The target here is an OmpR/PhoB-type domain-containing protein from an Actinomycetes bacterium. Domains of this family typically bind DNA in bacterial response regulators.

Target sequence: MQMDLSQHTFTIDGKTVALTNTEFQFLQLLMENPQRVFSRNQILEAIGVMKGLGTDHIVDSHASRLRTKIRANGGPEVIAVIRSVGFRLADPLPTEV

The binder is a 70-residue minibinder, built mainly from two helices and rich in lysine.

Starting design: LKEIKKKIKKVKKIASENKKKKNSSDPNDPKQRKKYKKYKFWFKLYMKVLNTLKQELAILKKLLKKFLHN

This is the structural model for those sequences.
């Protein structure tokens, strides 16, 4: 059975970390534009979630789970919360110079 | 179509920068080990994003060919 149709896996120090497709899409969005701050609405749109009651909590929950999965396996901080604005990549390596 | 190619170019550059920083870090030096692991993590993750973008590009090219032949 093919396991990667709805998941993305990678290793940190030989430990397997599995992200859901939605978690990976969230992280990918930030990684493609490492200097940009994305609002919760922009993230919802990019990951294909219809805006509705309680949808803002979905982004925060995804960010929390994603950070926990990576940090629990010895990975770095990946997401920075920009209070009142949104989210960006925590360590935007290397910038356009 | 140009936008996804631009993303691929940017992601490839960032992956390369993390690879260079990883290779310039000594994993056997306790003071550099955290830095090495960080650059290795980002290199691997950017490579996964790069592969995803290449797959998206290939899908778009295939759809465009199909559309033009209909």
């Amino acid at each position: 059975m093919q396991m990667d149709l709805s998941q993305h896996t990678f290793t940190i120090d030989g430990k397997t970390v599995a992200l859901t497709n939605t978690e990976f899409q969230f992280l990918q969005l930030l990684m493609e534009n490492p200097q940009r701050v994305f609002s919760r609405n922009q993230i919802l749109e990019a990951i294909g979630v219809m805006k509705g009651l309680g949808t803002d909590h979905i982004v925060d929950s995804h960010a929390s789970r994603l950070r926990t999965k990576i940090r629990a396996n010895g990975g770095p901080e990946v997401i920075a919360v920009i209070r009142s604005v949104g989210f960006r990549l925590a360590d935007p390596l290397p910038t356009e110079v | 179509l140009k936008e996804i190619k631009k993303k691929i170019k940017k992601v490839k550059k960032i992956a390369s920068e993390n690879k260079k920083k990883k290779n310039s870090s000594d994993p056997n030096d306790p003071k550099q080990r955290k830095k090495y692991k960080k650059y290795k993590f980002w290199f691997k993750l950017y490579m996964k994003v790069l592969n995803t973008l290449k797959q998206e590009l290939a899908i778009l090219k295939k759809l465009l060919k199909k559309f033009l032949h209909n």

Helix 2 supplies most of the contacts. Its F41 reaches into a greasy patch made by the target's F10, I12, I70, P76 and V78, while L45 and V49 continue the nonpolar face over F10, F24, L27, Q28 and M31. Around that core, K37 pairs with the target's D13 and K38 with D91. Helix 1 lies to one side, where K7 pairs with E32 and I14 rests on P34 and P94. All structures and binding effects described here come from a prediction model, not from laboratory tests.

In each trial, substitutions are made on the best design so far, the parent.

### Trial 1: Y39W, F41M, K48Y

Is this binder improved by Y39W, F41M and K48Y, all on helix 2? It appears not; predicted binding worsens, and the parent stays. F41 touches the target's F10, I12, I70, P76 and V78; M41 keeps only I12 and P76 of these, adding D13, G74 and G75. Y48 swaps K48's H-bond to the backbone of T9 for one to H8. W39 gains P94. Perhaps flexible methionine fills the greasy patch less well than a flat ring, though the three changes can't be separated.

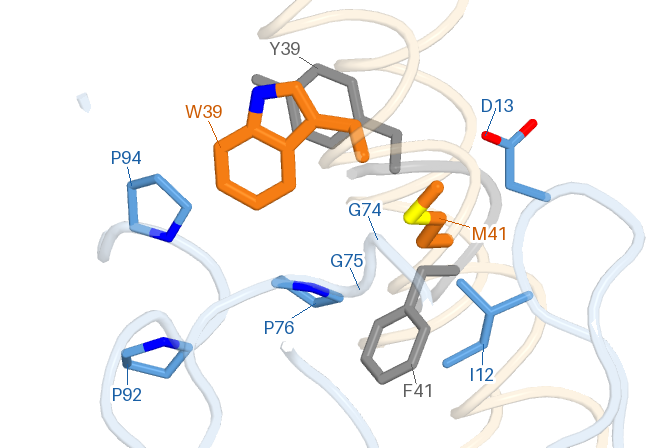
F41M and Y39W, with the target's I12, D13, G74, G75, P76, P92 and P94; old side chains are gray, new ones orange and target residues blue. Here and below, any dashes link polar atoms that lie close in one sampled model; the text goes by what most predictions agree on, which may be fewer bonds.

### Trial 2: K38Y, F41L

Is binding better after K38Y and F41L on helix 2, or not? Not; it is predicted to be worse, so the parent stays. K38's salt bridge with the target's D91 disappears, although Y38 gains P92 and P94 beside P76. L41 keeps I12 and P76 but loses F10, I70 and V78. A likely reason is that tyrosine has no positive charge to offer D91; the smaller side chain at 41 may also contribute.

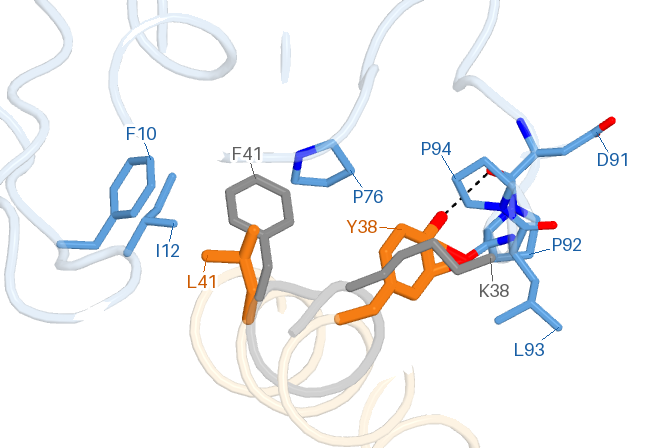
F41L and K38Y, with the target's F10, I12, P76, D91, P92, L93 and P94.

### Trial 3: N18I, Y46M, L53R

Should I expect N18I on helix 1, with Y46M and L53R on helix 2, to leave binding to the target intact, or change it? Leave it about intact, by prediction; the parent is kept. I18 now rests on the target's L93 and P94, and R53 pairs with E32. Against that, K7 loses its pairing with E32, K37 loses its own with D13, and M46 keeps M31 but not the H-bond to its backbone. Gains and losses may simply offset each other.

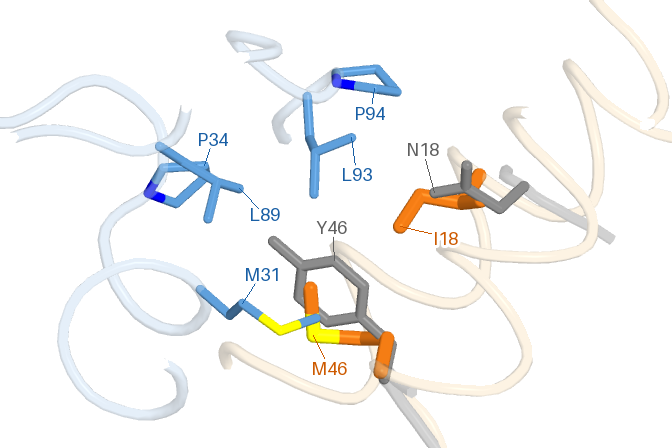
Y46M and N18I, with the target's M31, P34, L89, L93 and P94.

### Trial 4: Y46F, V49S, E56N

Thinking about Y46F, V49S and E56N on helix 2 for the binder. Worth it? Probably not; binding is predicted to fall, and the parent stays. F46 loses the H-bond to the backbone of the target's M31 but gains L89 and P92. V49 sits against F24, Q28 and M31, whereas S49 has just an H-bond to Q28. Position 56 has no steady contact either way. Small, polar serine probably suits this nonpolar spot poorly, but Y46F could share the blame.

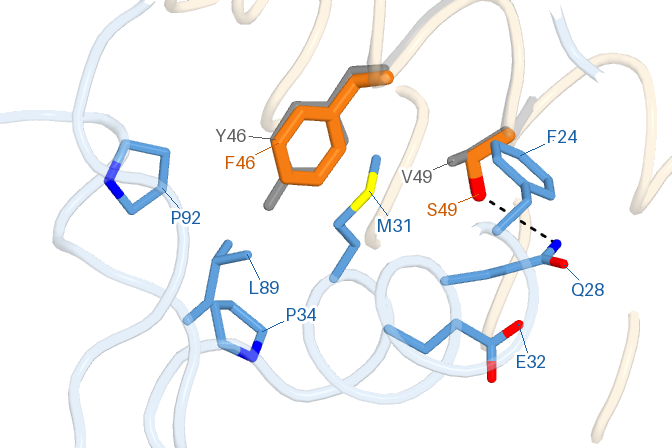
Y46F and V49S, with the target's F24, Q28, M31, E32, P34, L89 and P92.

### Trial 5: K7A, K21R, K37A, L45W

Does the variant with K7A and K21R on helix 1, and K37A and L45W on helix 2, hold on to the target more tightly? Seemingly not; its grip is predicted to loosen greatly, and the parent stays. In the parent, K7 pairs with the target's E32, K37 with D13, and L45 fits among F10, L27 and M31. The variant's pose is too uncertain to read new contacts. Two lost charges and a bulky tryptophan are both plausible causes, and nothing here separates them.

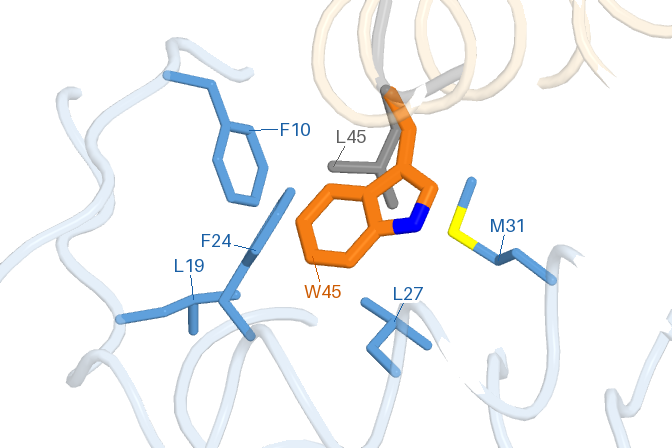
L45W laid onto the parent's pose, with the target's F10, L19, F24, L27 and M31.

### Trial 6: L1M, K10R, T52H

Is this binder improved by L1M at the chain's start, K10R on helix 1 and T52H on helix 2? It appears so, by prediction, and all three carry forward into a new parent. K10 only grazes the target's E32 and N33; R10 forms H-bonds to E32's backbone and to N33. H52 now leans on F24 and H-bonds to Q28. Position 1 makes no steady contact. Arginine's several N–H groups may help at position 10, but H52 could matter as much.

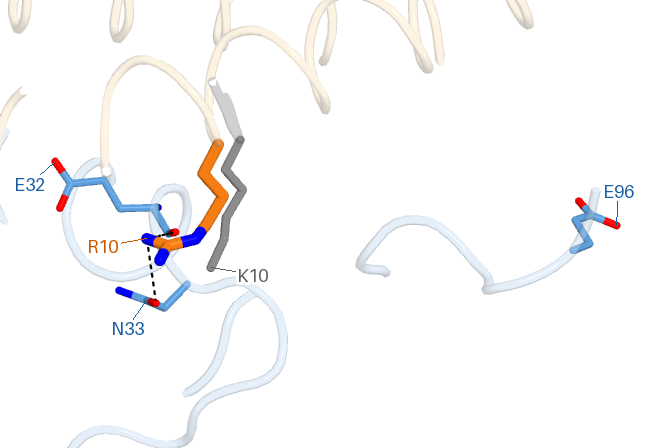
K10R, with the target's E32, N33 and E96.

### Trial 7: I14F, K37L, W42F, L45M

Is binding better after I14F on helix 1 and K37L, W42F and L45M on helix 2, or not? Not better; the prediction is about unchanged, and the parent stays. F14 keeps the target's P34 but loses L93. L37 gives up the salt bridge with D13. F42 trades M31 for P76, and M45 trades L27 for F24. The nonpolar replacements remain nonpolar, which may be why the core tolerates them.

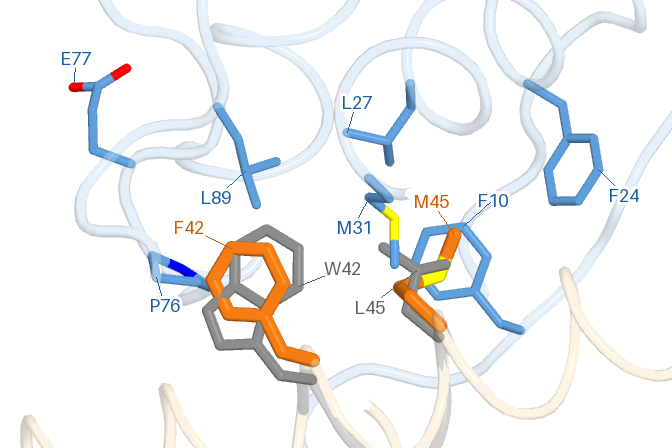
W42F and L45M, with the target's F10, F24, L27, M31, P76, E77 and L89.

### Trial 8: R10E, I14V

Should I expect R10E and I14V, both on helix 1, to leave binding to the target intact, or change it? Change it, for the worse, by prediction; the parent stays. R10's H-bonds to N33 and the backbone of the target's E32 vanish, and E10 finds no steady partner. V14 is shorter than I14 and loses P34 and L93. A negative charge near E32 is probably unwelcome, though I14V may add to the loss.

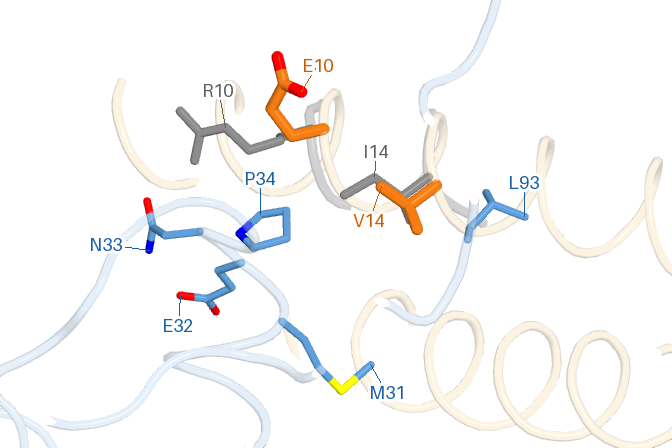
I14V and R10E, with the target's M31, E32, N33, P34 and L93.

### Trial 9: E17L, V49I

Thinking about E17L on helix 1 and V49I on helix 2 for the binder. Worth it? Not for binding; about no change is predicted, and the parent stays. I49 touches the same target residues as V49: F24, Q28 and M31. L17 brushes P94 where E17 brushed L93. Nearby, H52 loses its H-bond to Q28. Isoleucine is only slightly larger than valine and just as nonpolar, which fits the flat result.

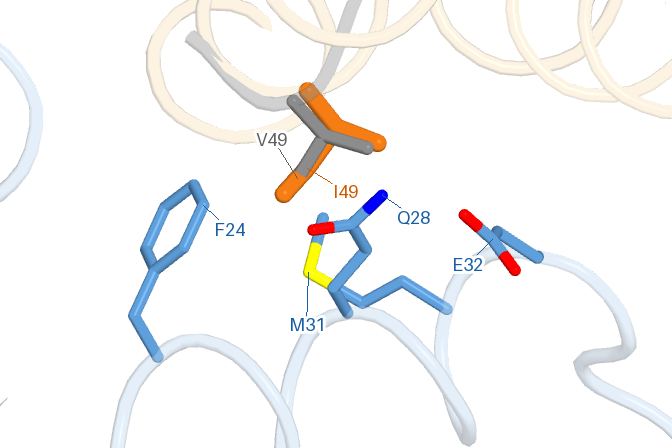
V49I, with the target's F24, Q28, M31 and E32.

### Trial 10: I14F, F41L, Y46A, I59L

Does the variant with I14F on helix 1 and F41L, Y46A and I59L on helix 2 hold on to the target more tightly? Seemingly not; a much looser grip is predicted, and the parent stays. F41 covers the target's F10, I12, I70, P76 and V78, while Y46 sits on M31 and H-bonds to its backbone. I59 has no steady contact. The variant has no dependable pose, but cutting two aromatic side chains down probably removes much nonpolar contact.

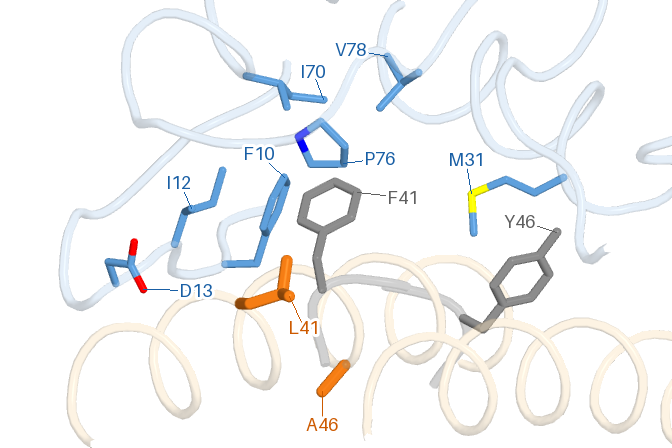
F41L and Y46A laid onto the parent's pose, with the target's F10, I12, D13, M31, I70, P76 and V78.

### Trial 11: L45F, V49D, L63M

Is this binder improved by L45F, V49D and L63M on helix 2? It appears not; predicted binding worsens greatly, and the parent stays. L45 and V49 together cover the target's F10, F24, L27, Q28 and M31; L63 has no steady contact. The new arrangement can't be read reliably. Placing charged aspartate against F24 and M31 is a likely problem, but L45F may be another.

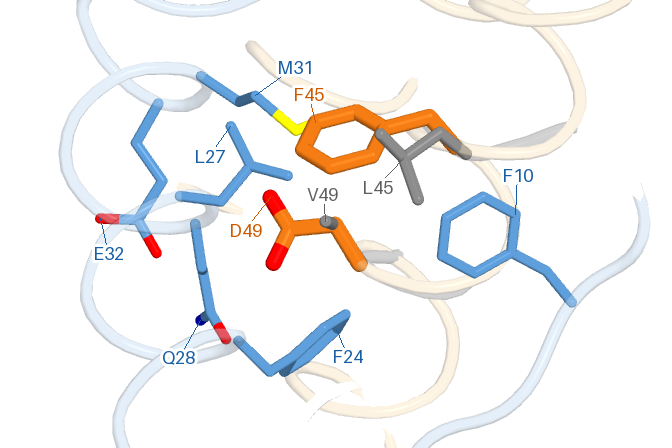
L45F and V49D laid onto the parent's pose, with the target's F10, F24, L27, Q28, M31 and E32.

### Trial 12: N18L, K21R

Is binding better after N18L and K21R on helix 1, or not? Better, yes, by prediction, and both carry forward into a new parent. N18 hardly reaches the target's L93, whereas L18 settles on P92 and L93. R21 also meets L93 and H-bonds to the backbone of P94, which K21 merely grazes. Leucine's nonpolar side chain suits this surface better than asparagine's, though the two substitutions' shares are unknown.

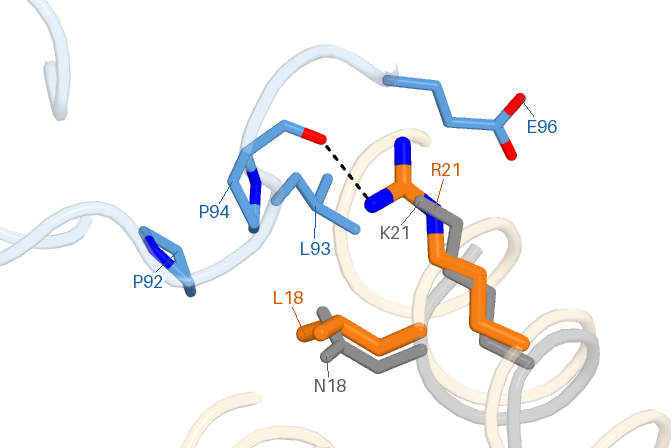
K21R and N18L, with the target's P92, L93, P94 and E96.

### Trial 13: R21I, K37V

Should I expect R21I on helix 1 and K37V on helix 2 to leave binding to the target intact, or change it? Change it, for the worse, by prediction; the parent stays. I21 rests on the target's P94 but loses L93 and the H-bond to P94's backbone. V37 touches D13, and the binder's R33 now pairs with that residue. Isoleucine's side chain cannot H-bond, a plausible part of the loss.

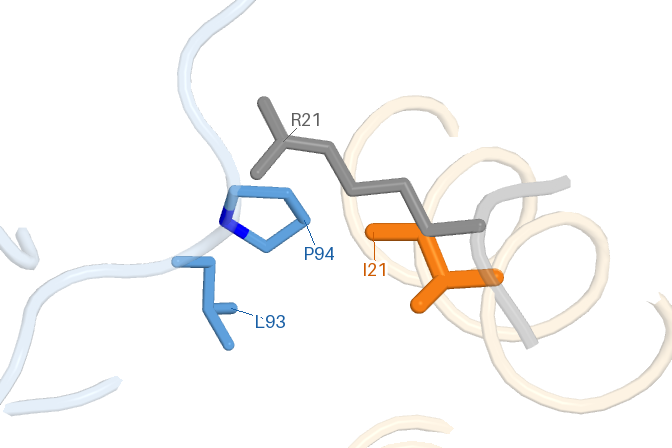
R21I, with the target's L93 and P94.

### Trial 14: S25Y, K38R, H52I, L64A

Thinking about S25Y in the loop, with K38R, H52I and L64A on helix 2, for the binder. Worth it? Probably, yes; a gain in binding is predicted, and all four carry forward into a new parent. Y25 H-bonds to the target's E96, where S25 had no steady contact. R38 exchanges K38's contact with P76 for an H-bond to D91's backbone. I52 keeps F24 but drops the H-bond to Q28. Position 64 stays clear of the target. The new polar contacts may help, but no one substitution can claim the gain.

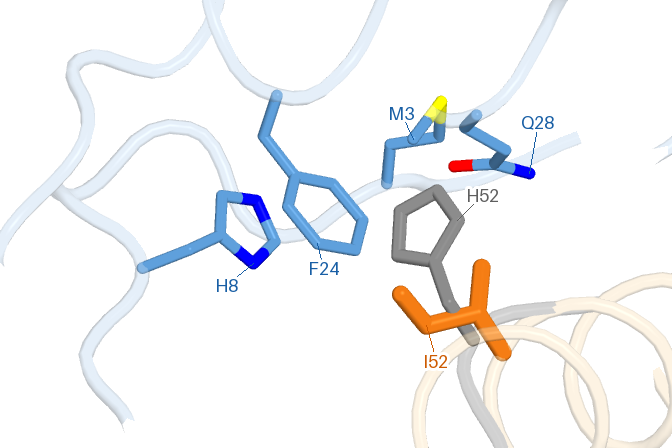
H52I, with the target's M3, H8, F24 and Q28.

### Trial 15: R21V, K48L, L60I

Does the variant with R21V on helix 1 and K48L and L60I on helix 2 hold on to the target more tightly? Seemingly not; its grip is predicted to loosen, and the parent stays. R21 pairs with the target's E96, H-bonds to P94's backbone and touches L93; V21 only skims L93. L48 trades H8 for F10 while keeping F24. Position 60 has no steady contact. Valine cannot replace arginine's charge, which may explain part of the drop.

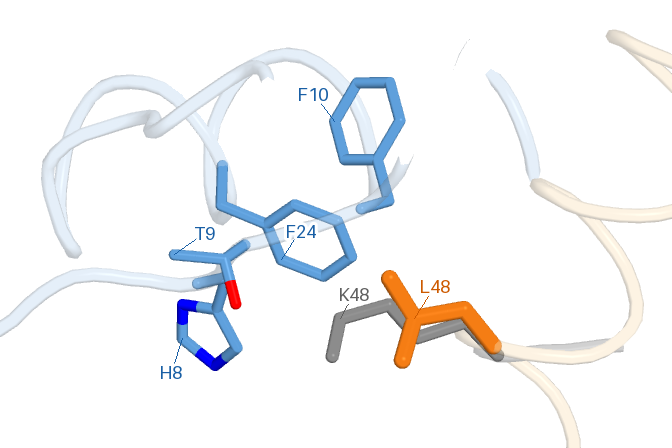
K48L, with the target's H8, T9, F10 and F24.

### Trial 16: E17A, L18I, I52S, I59K

Is this binder improved by E17A and L18I on helix 1, with I52S and I59K on helix 2? It appears not; predicted binding worsens, and the parent stays. A17 trades the target's L93 for P94, E96 and V97, I18 trades P92 for P94, and S52 still touches F24. Position 59 has no steady contact. R21, itself unchanged, loses its H-bond to P94's backbone. Serine offers F24 less nonpolar surface, but the contacts don't settle which change matters most.

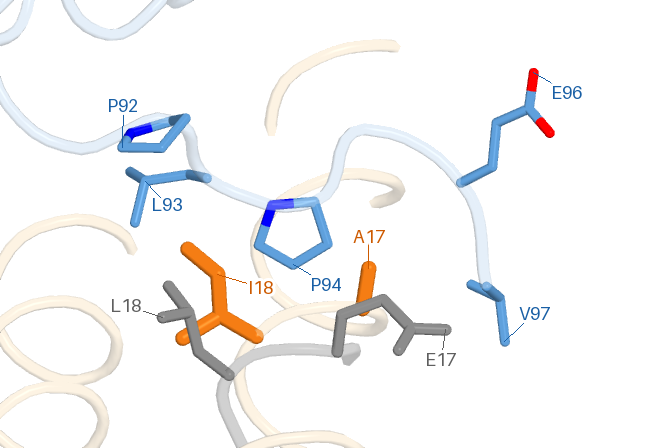
E17A and L18I, with the target's P92, L93, P94, E96 and V97.

### The final design

The best design is the parent set in trial 14, and its predicted binding is far better than the starting design's. It combines L1M, K10R, N18L, K21R, S25Y, K38R, T52I and L64A.

Final design: MKEIKKKIKRVKKIASELKKRKNSYDPNDPKQRKKYKRYKFWFKLYMKVLNILKQELAILKKLAKKFLHN

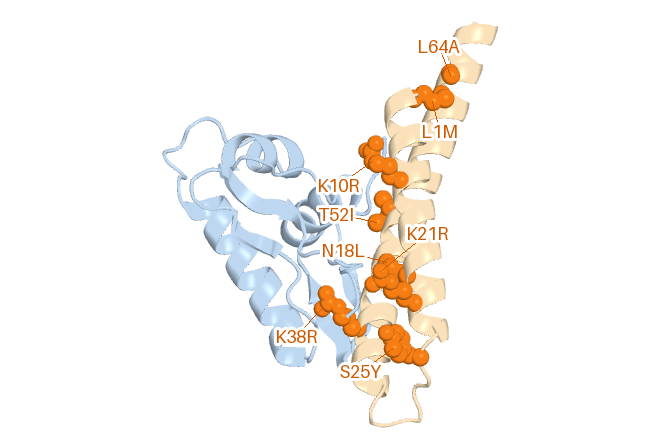
The whole final complex, with the target pale blue, the binder pale orange and the side chains that differ from the start shown as orange spheres.

### What this target wants from a binder

The predictions favor a nonpolar core on helix 2. Keep phenylalanine at 41, since every set with leucine or methionine there does worse. Position 45 favors leucine and tolerates methionine; both sets with an aromatic there fare far worse. Position 49 wants valine or isoleucine, not serine or aspartate. Position 46 favors a large side chain: methionine is tolerated, while alanine appears in a far worse set.

Around the core, polar and positive groups seem useful. Arginine at 10 suits E32 and N33, and glutamate there is best avoided. Arginine at 21 suits P94's backbone and E96, and sets replacing it with isoleucine or valine do worse. Lysine at 48 also looks worth keeping. At 37, the salt bridge with D13 seems helpful but not essential, as a set with leucine holds steady. On helix 1, leucine at 18 suits P92 and L93.

Most of these substitutions were tried in groups, so treat each lesson as a lead to test singly.